Mutating a minibinder against a Bacteroidota restriction endonuclease

An isoleucine stands out among charged neighbours on a surface helix of our target, a restriction endonuclease from Bacteroidota. Beside that helix lie a strand edge and an acidic loop, and a 68-residue minibinder is modelled across all three. The structures and binding effects described here, however plausible, are computed and not measured.

The target sequence is: MLSENPINSISGNISFGIELDDSIKAVIDFLRINLLKFASNGKNHKLLPEESTNQLLCGFLNKEAKKHPFRFQPEFIEELTSGRSPKVDFGTLSDEEKIVISDREYGEDDSFFSFEAKRLPTPGSGREKEYVTGEGAKVSGGIERFKKKLHGSKIKYAAIVGYVQKEDFNHWFLKINGWIDELSAVDTTGLWTVNDRINCDDLNVSVFIELFSEHSRINTDGEQAGIELYHFWIDLIEPV

The starting binder is: SSSMSSSDAKKAEELLEQIIKAYHSLSRRNGGRRPPKSDRRALQKLAESIVQNGKASDEQQKELDRLQ

That isoleucine is target Ile33. The binder's first helix covers it with Leu16 and Ile20, while binder Tyr23 lies against target Arg32 and binder Glu13 pairs with target Lys37. The binder's connecting loop and second helix bring Arg34, Lys37, Arg40 and Arg41 up to target Asp201 and Asp202. Each trial is compared with the parent, meaning the best design so far.

In the first trial, if Arg28 to Lys and Arg40 to Tyr are applied to the binder, predicted binding goes down sharply. The variant has no reliable placement on the target. In the parent, Arg28 makes no lasting contact, whereas Arg40 forms a salt bridge with target Asp201. Tyrosine cannot supply that charge, so I suspect position 40, though the two mutations are not separated.

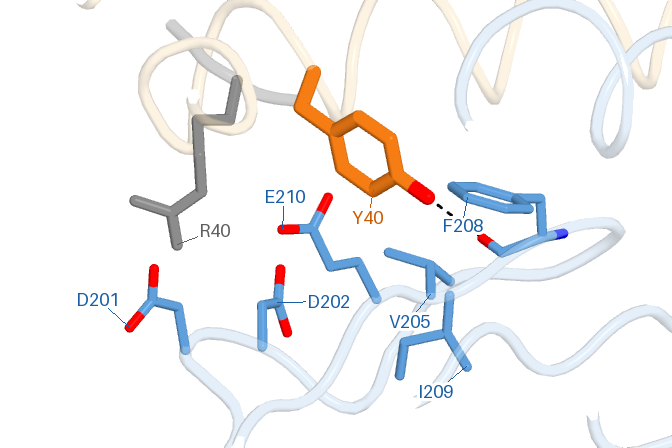
Arg40 to Tyr near target Asp201, Asp202 and Glu210, with the old side chain gray, the new one orange and target residues blue. The close-ups each come from a single predicted structure, whose polar contacts are dashed; the discussion ignores those that don't recur across predictions.

The Ile20 to Asn and His24 to Gln mutations severely compromise predicted affinity. Both sit on the first helix. Gln24 keeps the histidine's hydrogen bond to target Asp29 but loses its packing on target Lys25 and Asp29, and Asn20 still touches that aspartate but lets go of target Ile33. The binder also shifts. Putting a polar amide opposite a hydrophobic side chain is a plausible cost, although either mutation may contribute.

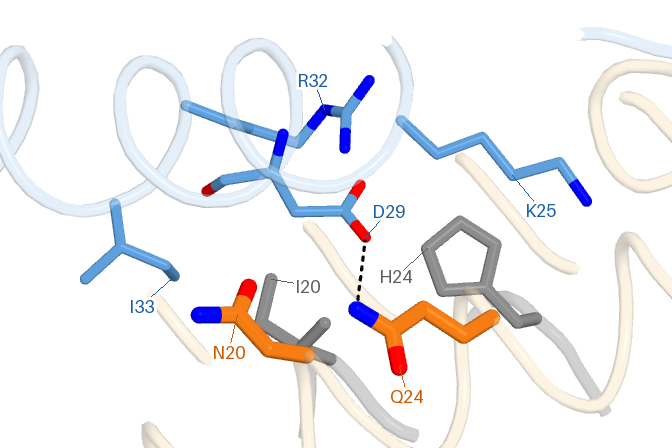
Ile20 to Asn and His24 to Gln, with target Lys25, Asp29, Arg32 and Ile33.

Swapped into the parent, Arg41 to Leu greatly impairs modelled binding. The arginine reaches from the second helix to form a salt bridge with target Asp202, while leucine only grazes target Asp202 and Val205. The pose moves, and binder Gln44 loses its hydrogen bond to the backbone of target Ser206. This acidic loop seems to need a charged partner here.

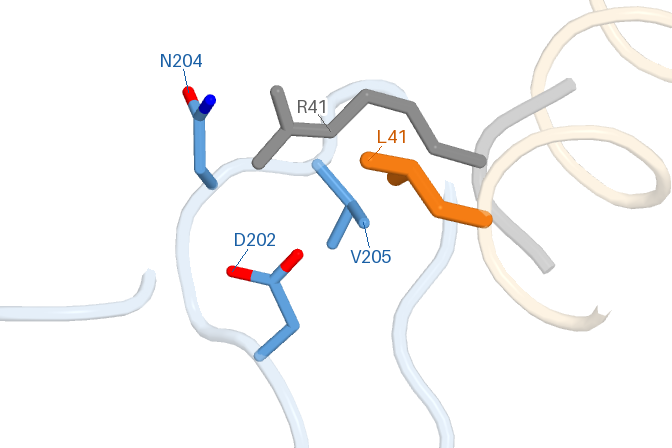
Arg41 to Leu beside target Asp202, Asn204 and Val205.

Against the parent, the Lys37 to Ala variant wins on predicted affinity by a wide margin. The lysine, near the start of the second helix, hydrogen-bonds to the backbone of target Asp201 and lies against target Asp202. Alanine simply rests on Asp201, and the binder resettles. Its Leu16 now meets target Lys37, its Ile19 meets target Ile33, and its Glu17 hydrogen-bonds to target His68. In exchange, binder His24 gives up its former packing and hydrogen bond with target Asp29, and binder Gln44 its bond to target Ser206. My reading is that the small side chain lets the first helix seat more fully. Ala37 is carried forward.

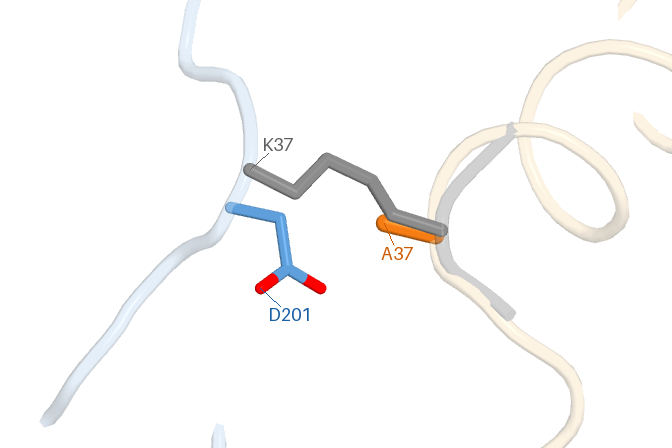
Lys37 to Ala at target Asp201, with the old binder laid onto the new pose.

Arg34 to Leu with Ala47 to Asp is expected to make a much looser binder than this new parent, and no convincing complex emerges. From the loop, Arg34 forms salt bridges with target Asp201 and Glu210 and lies against target Phe212 and Tyr230. Leucine could mimic only the packing. Meanwhile, Asp47 puts a charge where alanine brushes the hydrophobic target residues Ile33 and Leu36. Either could account for the loss.

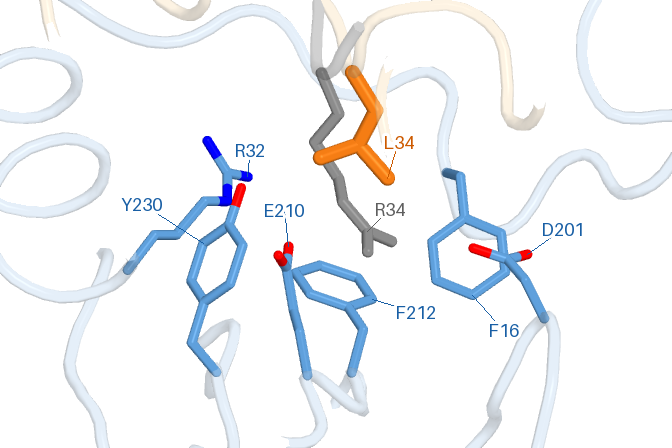
Arg34 to Leu, laid onto the parent's pose, among target Arg32, Asp201, Glu210, Phe212 and Tyr230.

If Glu48 to Arg is applied to the binder, computed binding falls steeply. The glutamate, on the second helix, rests against target Leu36, and the arginine variant finds no dependable pose. No salt bridge with the target is at stake, so the contacts do not readily explain so large an effect.

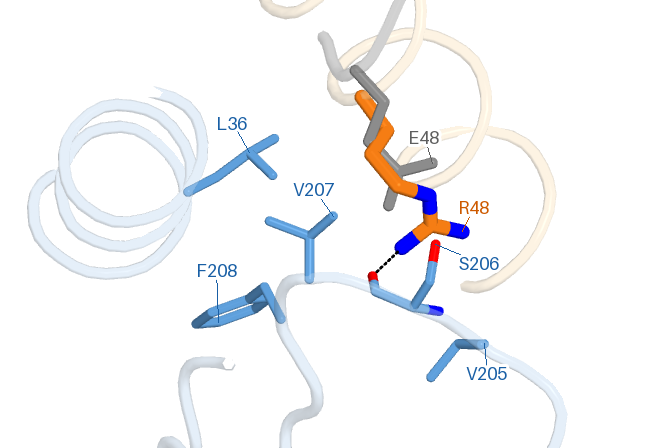
Glu48 to Arg near target Leu36, Ser206 and Val207.

The His24 to Trp mutation badly compromises predicted affinity. In the parent, His24 has a backbone hydrogen bond with target Asp29, but with tryptophan the binder's position becomes uncertain. The larger ring may be hard to fit against the target helix in this pose.

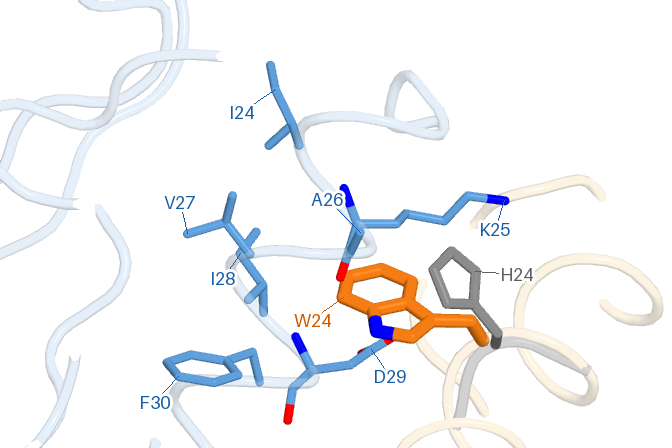
His24 to Trp, laid onto the parent's pose, beside target Lys25, Ala26 and Asp29.

Introduced into the parent together, Ile20 to Lys and Arg33 to His strongly impair modelled binding, leaving no well-defined complex. The parent's Ile20 nestles among target Asp29, Phe30, Ile33 and His68, while its loop residue Arg33 touches only target Gly17. Partly burying a lysine's charge in the isoleucine's place looks the likelier problem, but this trial cannot assign the blame.

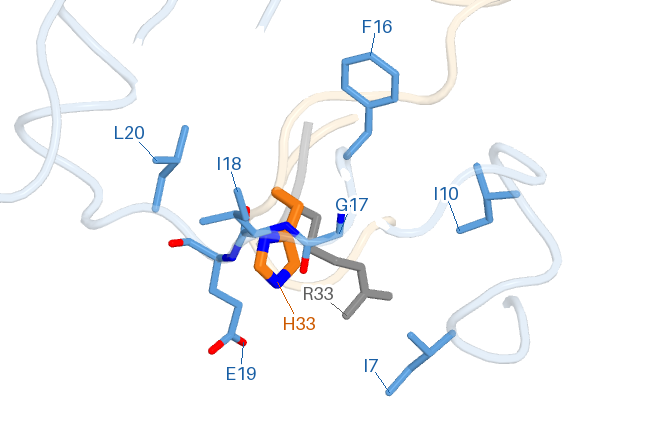
Arg33 to His, laid onto the parent's pose, near target Gly17, Ile18 and Glu19.

Against the parent, the Tyr23 to Leu variant roughly ties on predicted affinity. Leucine covers the same target residues as tyrosine, Asp29, Arg32 and Ile33, which suggests that nonpolar bulk does most of the work here. As the pose adjusts, binder Pro35, Arg40 and Gln44 gain packing on target Arg32, Glu210 and Phe208 respectively, but the backbone hydrogen bond between binder Gly32 and target Leu20 disappears. The parent keeps Tyr23.

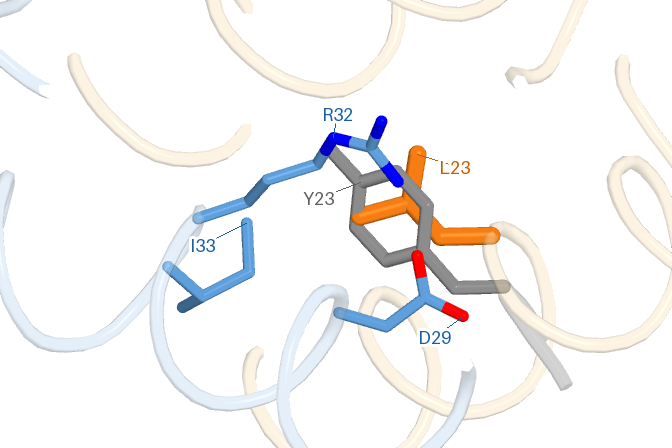
Tyr23 to Leu against target Asp29, Arg32 and Ile33.

Glu48 to Ile is predicted to make the binder far looser than the parent. Isoleucine keeps the contact with target Leu36 and adds target Val207, a reasonable hydrophobic match. But the binder moves, recovering its starting contacts at His24 and Gln44 and losing those that its Leu16, Glu17 and Ile19 gained with Ala37. A local gain on the second helix apparently costs the first helix its seating.

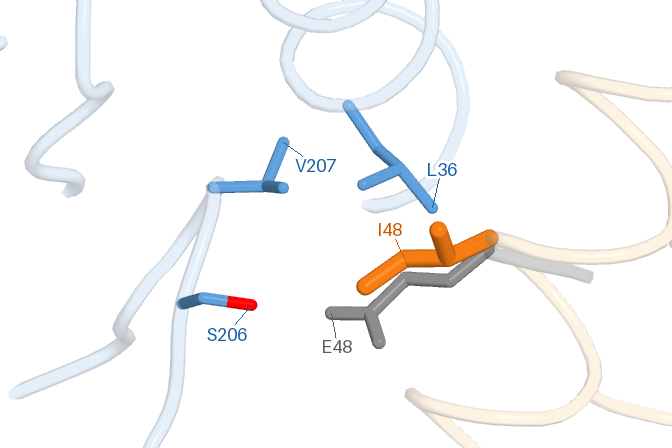
Glu48 to Ile with target Leu36, Ser206 and Val207.

If Ala37 to Lys and Ala47 to Phe are applied together, binding is expected to drop a long way, and no trustworthy pose remains. The first mutation replaces the alanine on target Asp201 with the original lysine. Since the starting design docks with that lysine, Phe47 probably adds trouble of its own, perhaps by crowding target Ile33 and Leu36, which alanine just reaches.

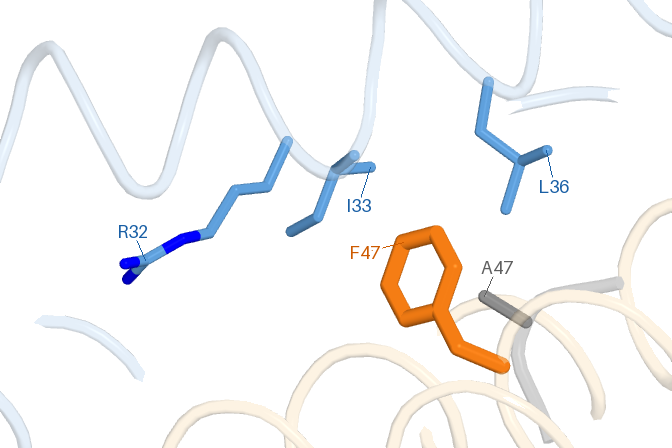
Ala47 to Phe facing target Arg32, Ile33 and Leu36.

The Ala37 to Tyr and Gln44 to Ile mutations heavily compromise computed affinity, and the binder has no settled position. Tyrosine brings bulk back beside target Asp201. Isoleucine cannot make the hydrogen bond that the Gln44 amide offers the backbone of target Phe208, on the strand. Both are plausible costs, and their shares are unknown.

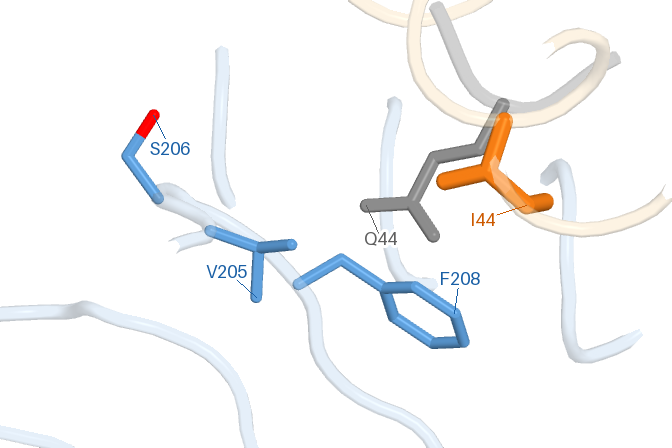
Gln44 to Ile beside target Val205, Ser206 and Phe208.

Swapped into the parent, Arg28 to Asn and Arg33 to Lys boost predicted binding. Where Arg28 has no steady partner, Asn28 hydrogen-bonds to target Lys25 from the end of the first helix. Lys33 keeps the arginine's contact with target Gly17, and binder Gln44 adds packing against target Phe208. A neutral acceptor should suit a lysine better than another positive charge does, though neither mutation is tested alone. Both join Ala37 in the parent.

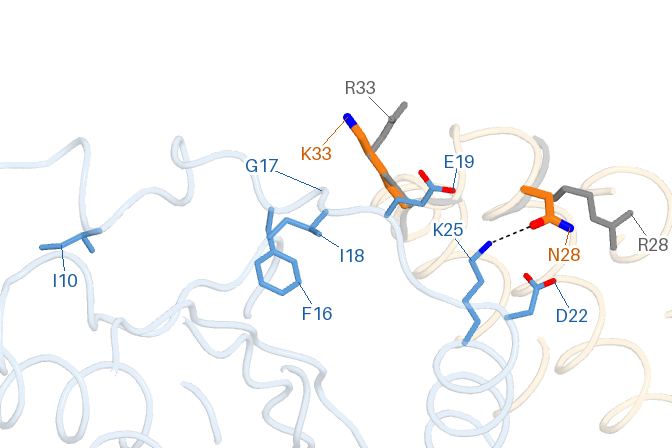
Arg28 to Asn and Arg33 to Lys, with target Gly17, Glu19, Asp22 and Lys25.

Against this parent, the variant with Tyr23 to Leu and His24 to Trp loses on predicted affinity. Leu23 preserves the tyrosine's contacts, and Trp24 keeps the histidine's with target Asp22, Lys25 and Asp29 while adding target Ala26. The second helix gains some packing too. However, binder Gly32 loses its bond to target Leu20, and binder Lys33 leaves target Gly17. Tryptophan can be accommodated in this setting, but the pair seems to loosen the loop's hold.

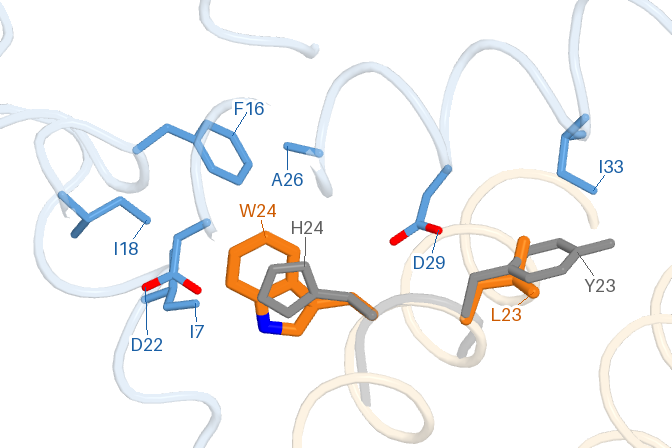
Tyr23 to Leu and His24 to Trp near target Asp22, Ala26, Asp29 and Ile33, with the old binder laid onto the new pose.

Val51 to Asn is expected to make a much looser binder than the parent, with no clear docking arrangement. The valine, late in the second helix, only skims target Lys37 and Ser40, so its contacts do not explain the result. It may help hold the binder's own helices together, a job that suits asparagine poorly.

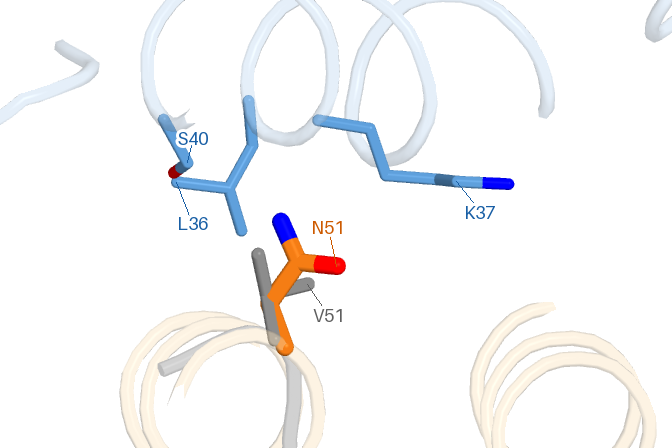
Val51 to Asn, laid onto the parent's pose, near target Leu36, Lys37 and Ser40.

If Ile20 to Arg and Tyr23 to Leu are applied to the binder, modelled binding goes down sharply. Arg20 still reaches target Asp29, Ile33 and His68 but loses target Phe30, and Leu23 retains only target Arg32. Binder Glu17, Ile19 and Gly32 also lose contacts. Because Leu23 alone is about neutral in an earlier parent, I suspect the arginine, in keeping with the other variants that carry a polar residue at position 20.

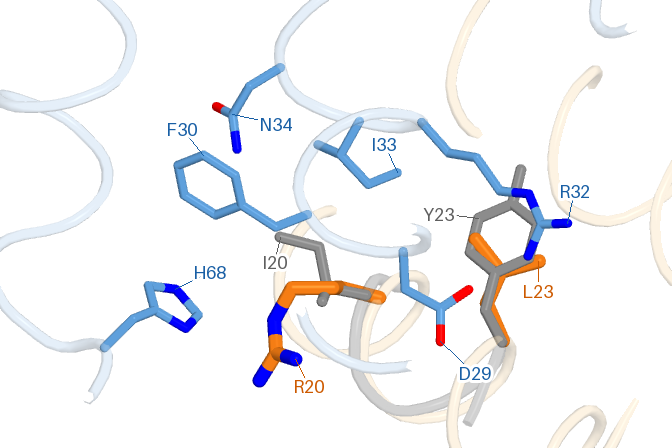
Ile20 to Arg and Tyr23 to Leu among target Asp29, Phe30, Arg32, Ile33 and His68.

The best design overall carries Arg28 to Asn, Arg33 to Lys and Lys37 to Ala. It is predicted to bind far better than the start, with a confidently modelled interface.

Its sequence is: SSSMSSSDAKKAEELLEQIIKAYHSLSNRNGGKRPPASDRRALQKLAESIVQNGKASDEQQKELDRLQ

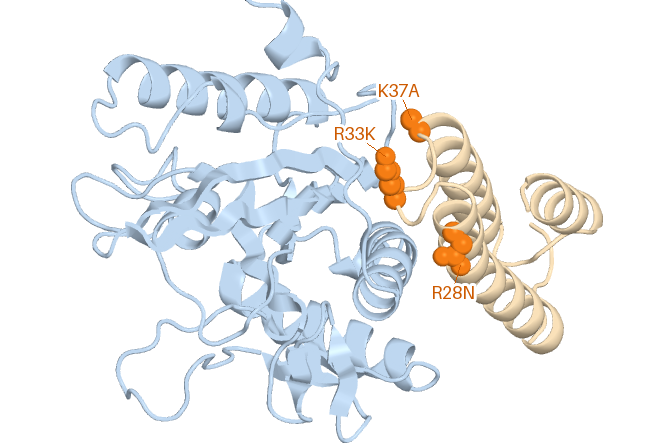
The whole final complex, with the target pale blue, the binder pale orange and the side chains that differ from the start as orange spheres.

For this target, the predictions favor a binder whose first helix covers target Ile33 with hydrophobic side chains: Leu16, Ile19, Ile20, and tyrosine at 23, where leucine is tolerated as a lone change. Polar partners surround that patch, with binder Glu13 facing target Lys37, Glu17 facing target His68, and Asn28 facing target Lys25. The binder's loop lies along target Gly17 and Leu20. Its arginines at 34, 40 and 41 meet the acidic cluster of target Asp201, Asp202 and Glu210, and its Gln44 bonds to the strand backbone. At binder position 37, the clearest single gain, the preference is for small alanine despite the acids nearby.

The predictions disfavor tryptophan at binder position 24 and the replacements tried for Arg41, Glu48 and Val51. Less directly, from paired mutations, they argue against polar residues at 20, bulk or charge at 47, and removing Arg34, Arg40 or Gln44. They also suggest that an extra local contact is not worth unseating the first helix or the loop.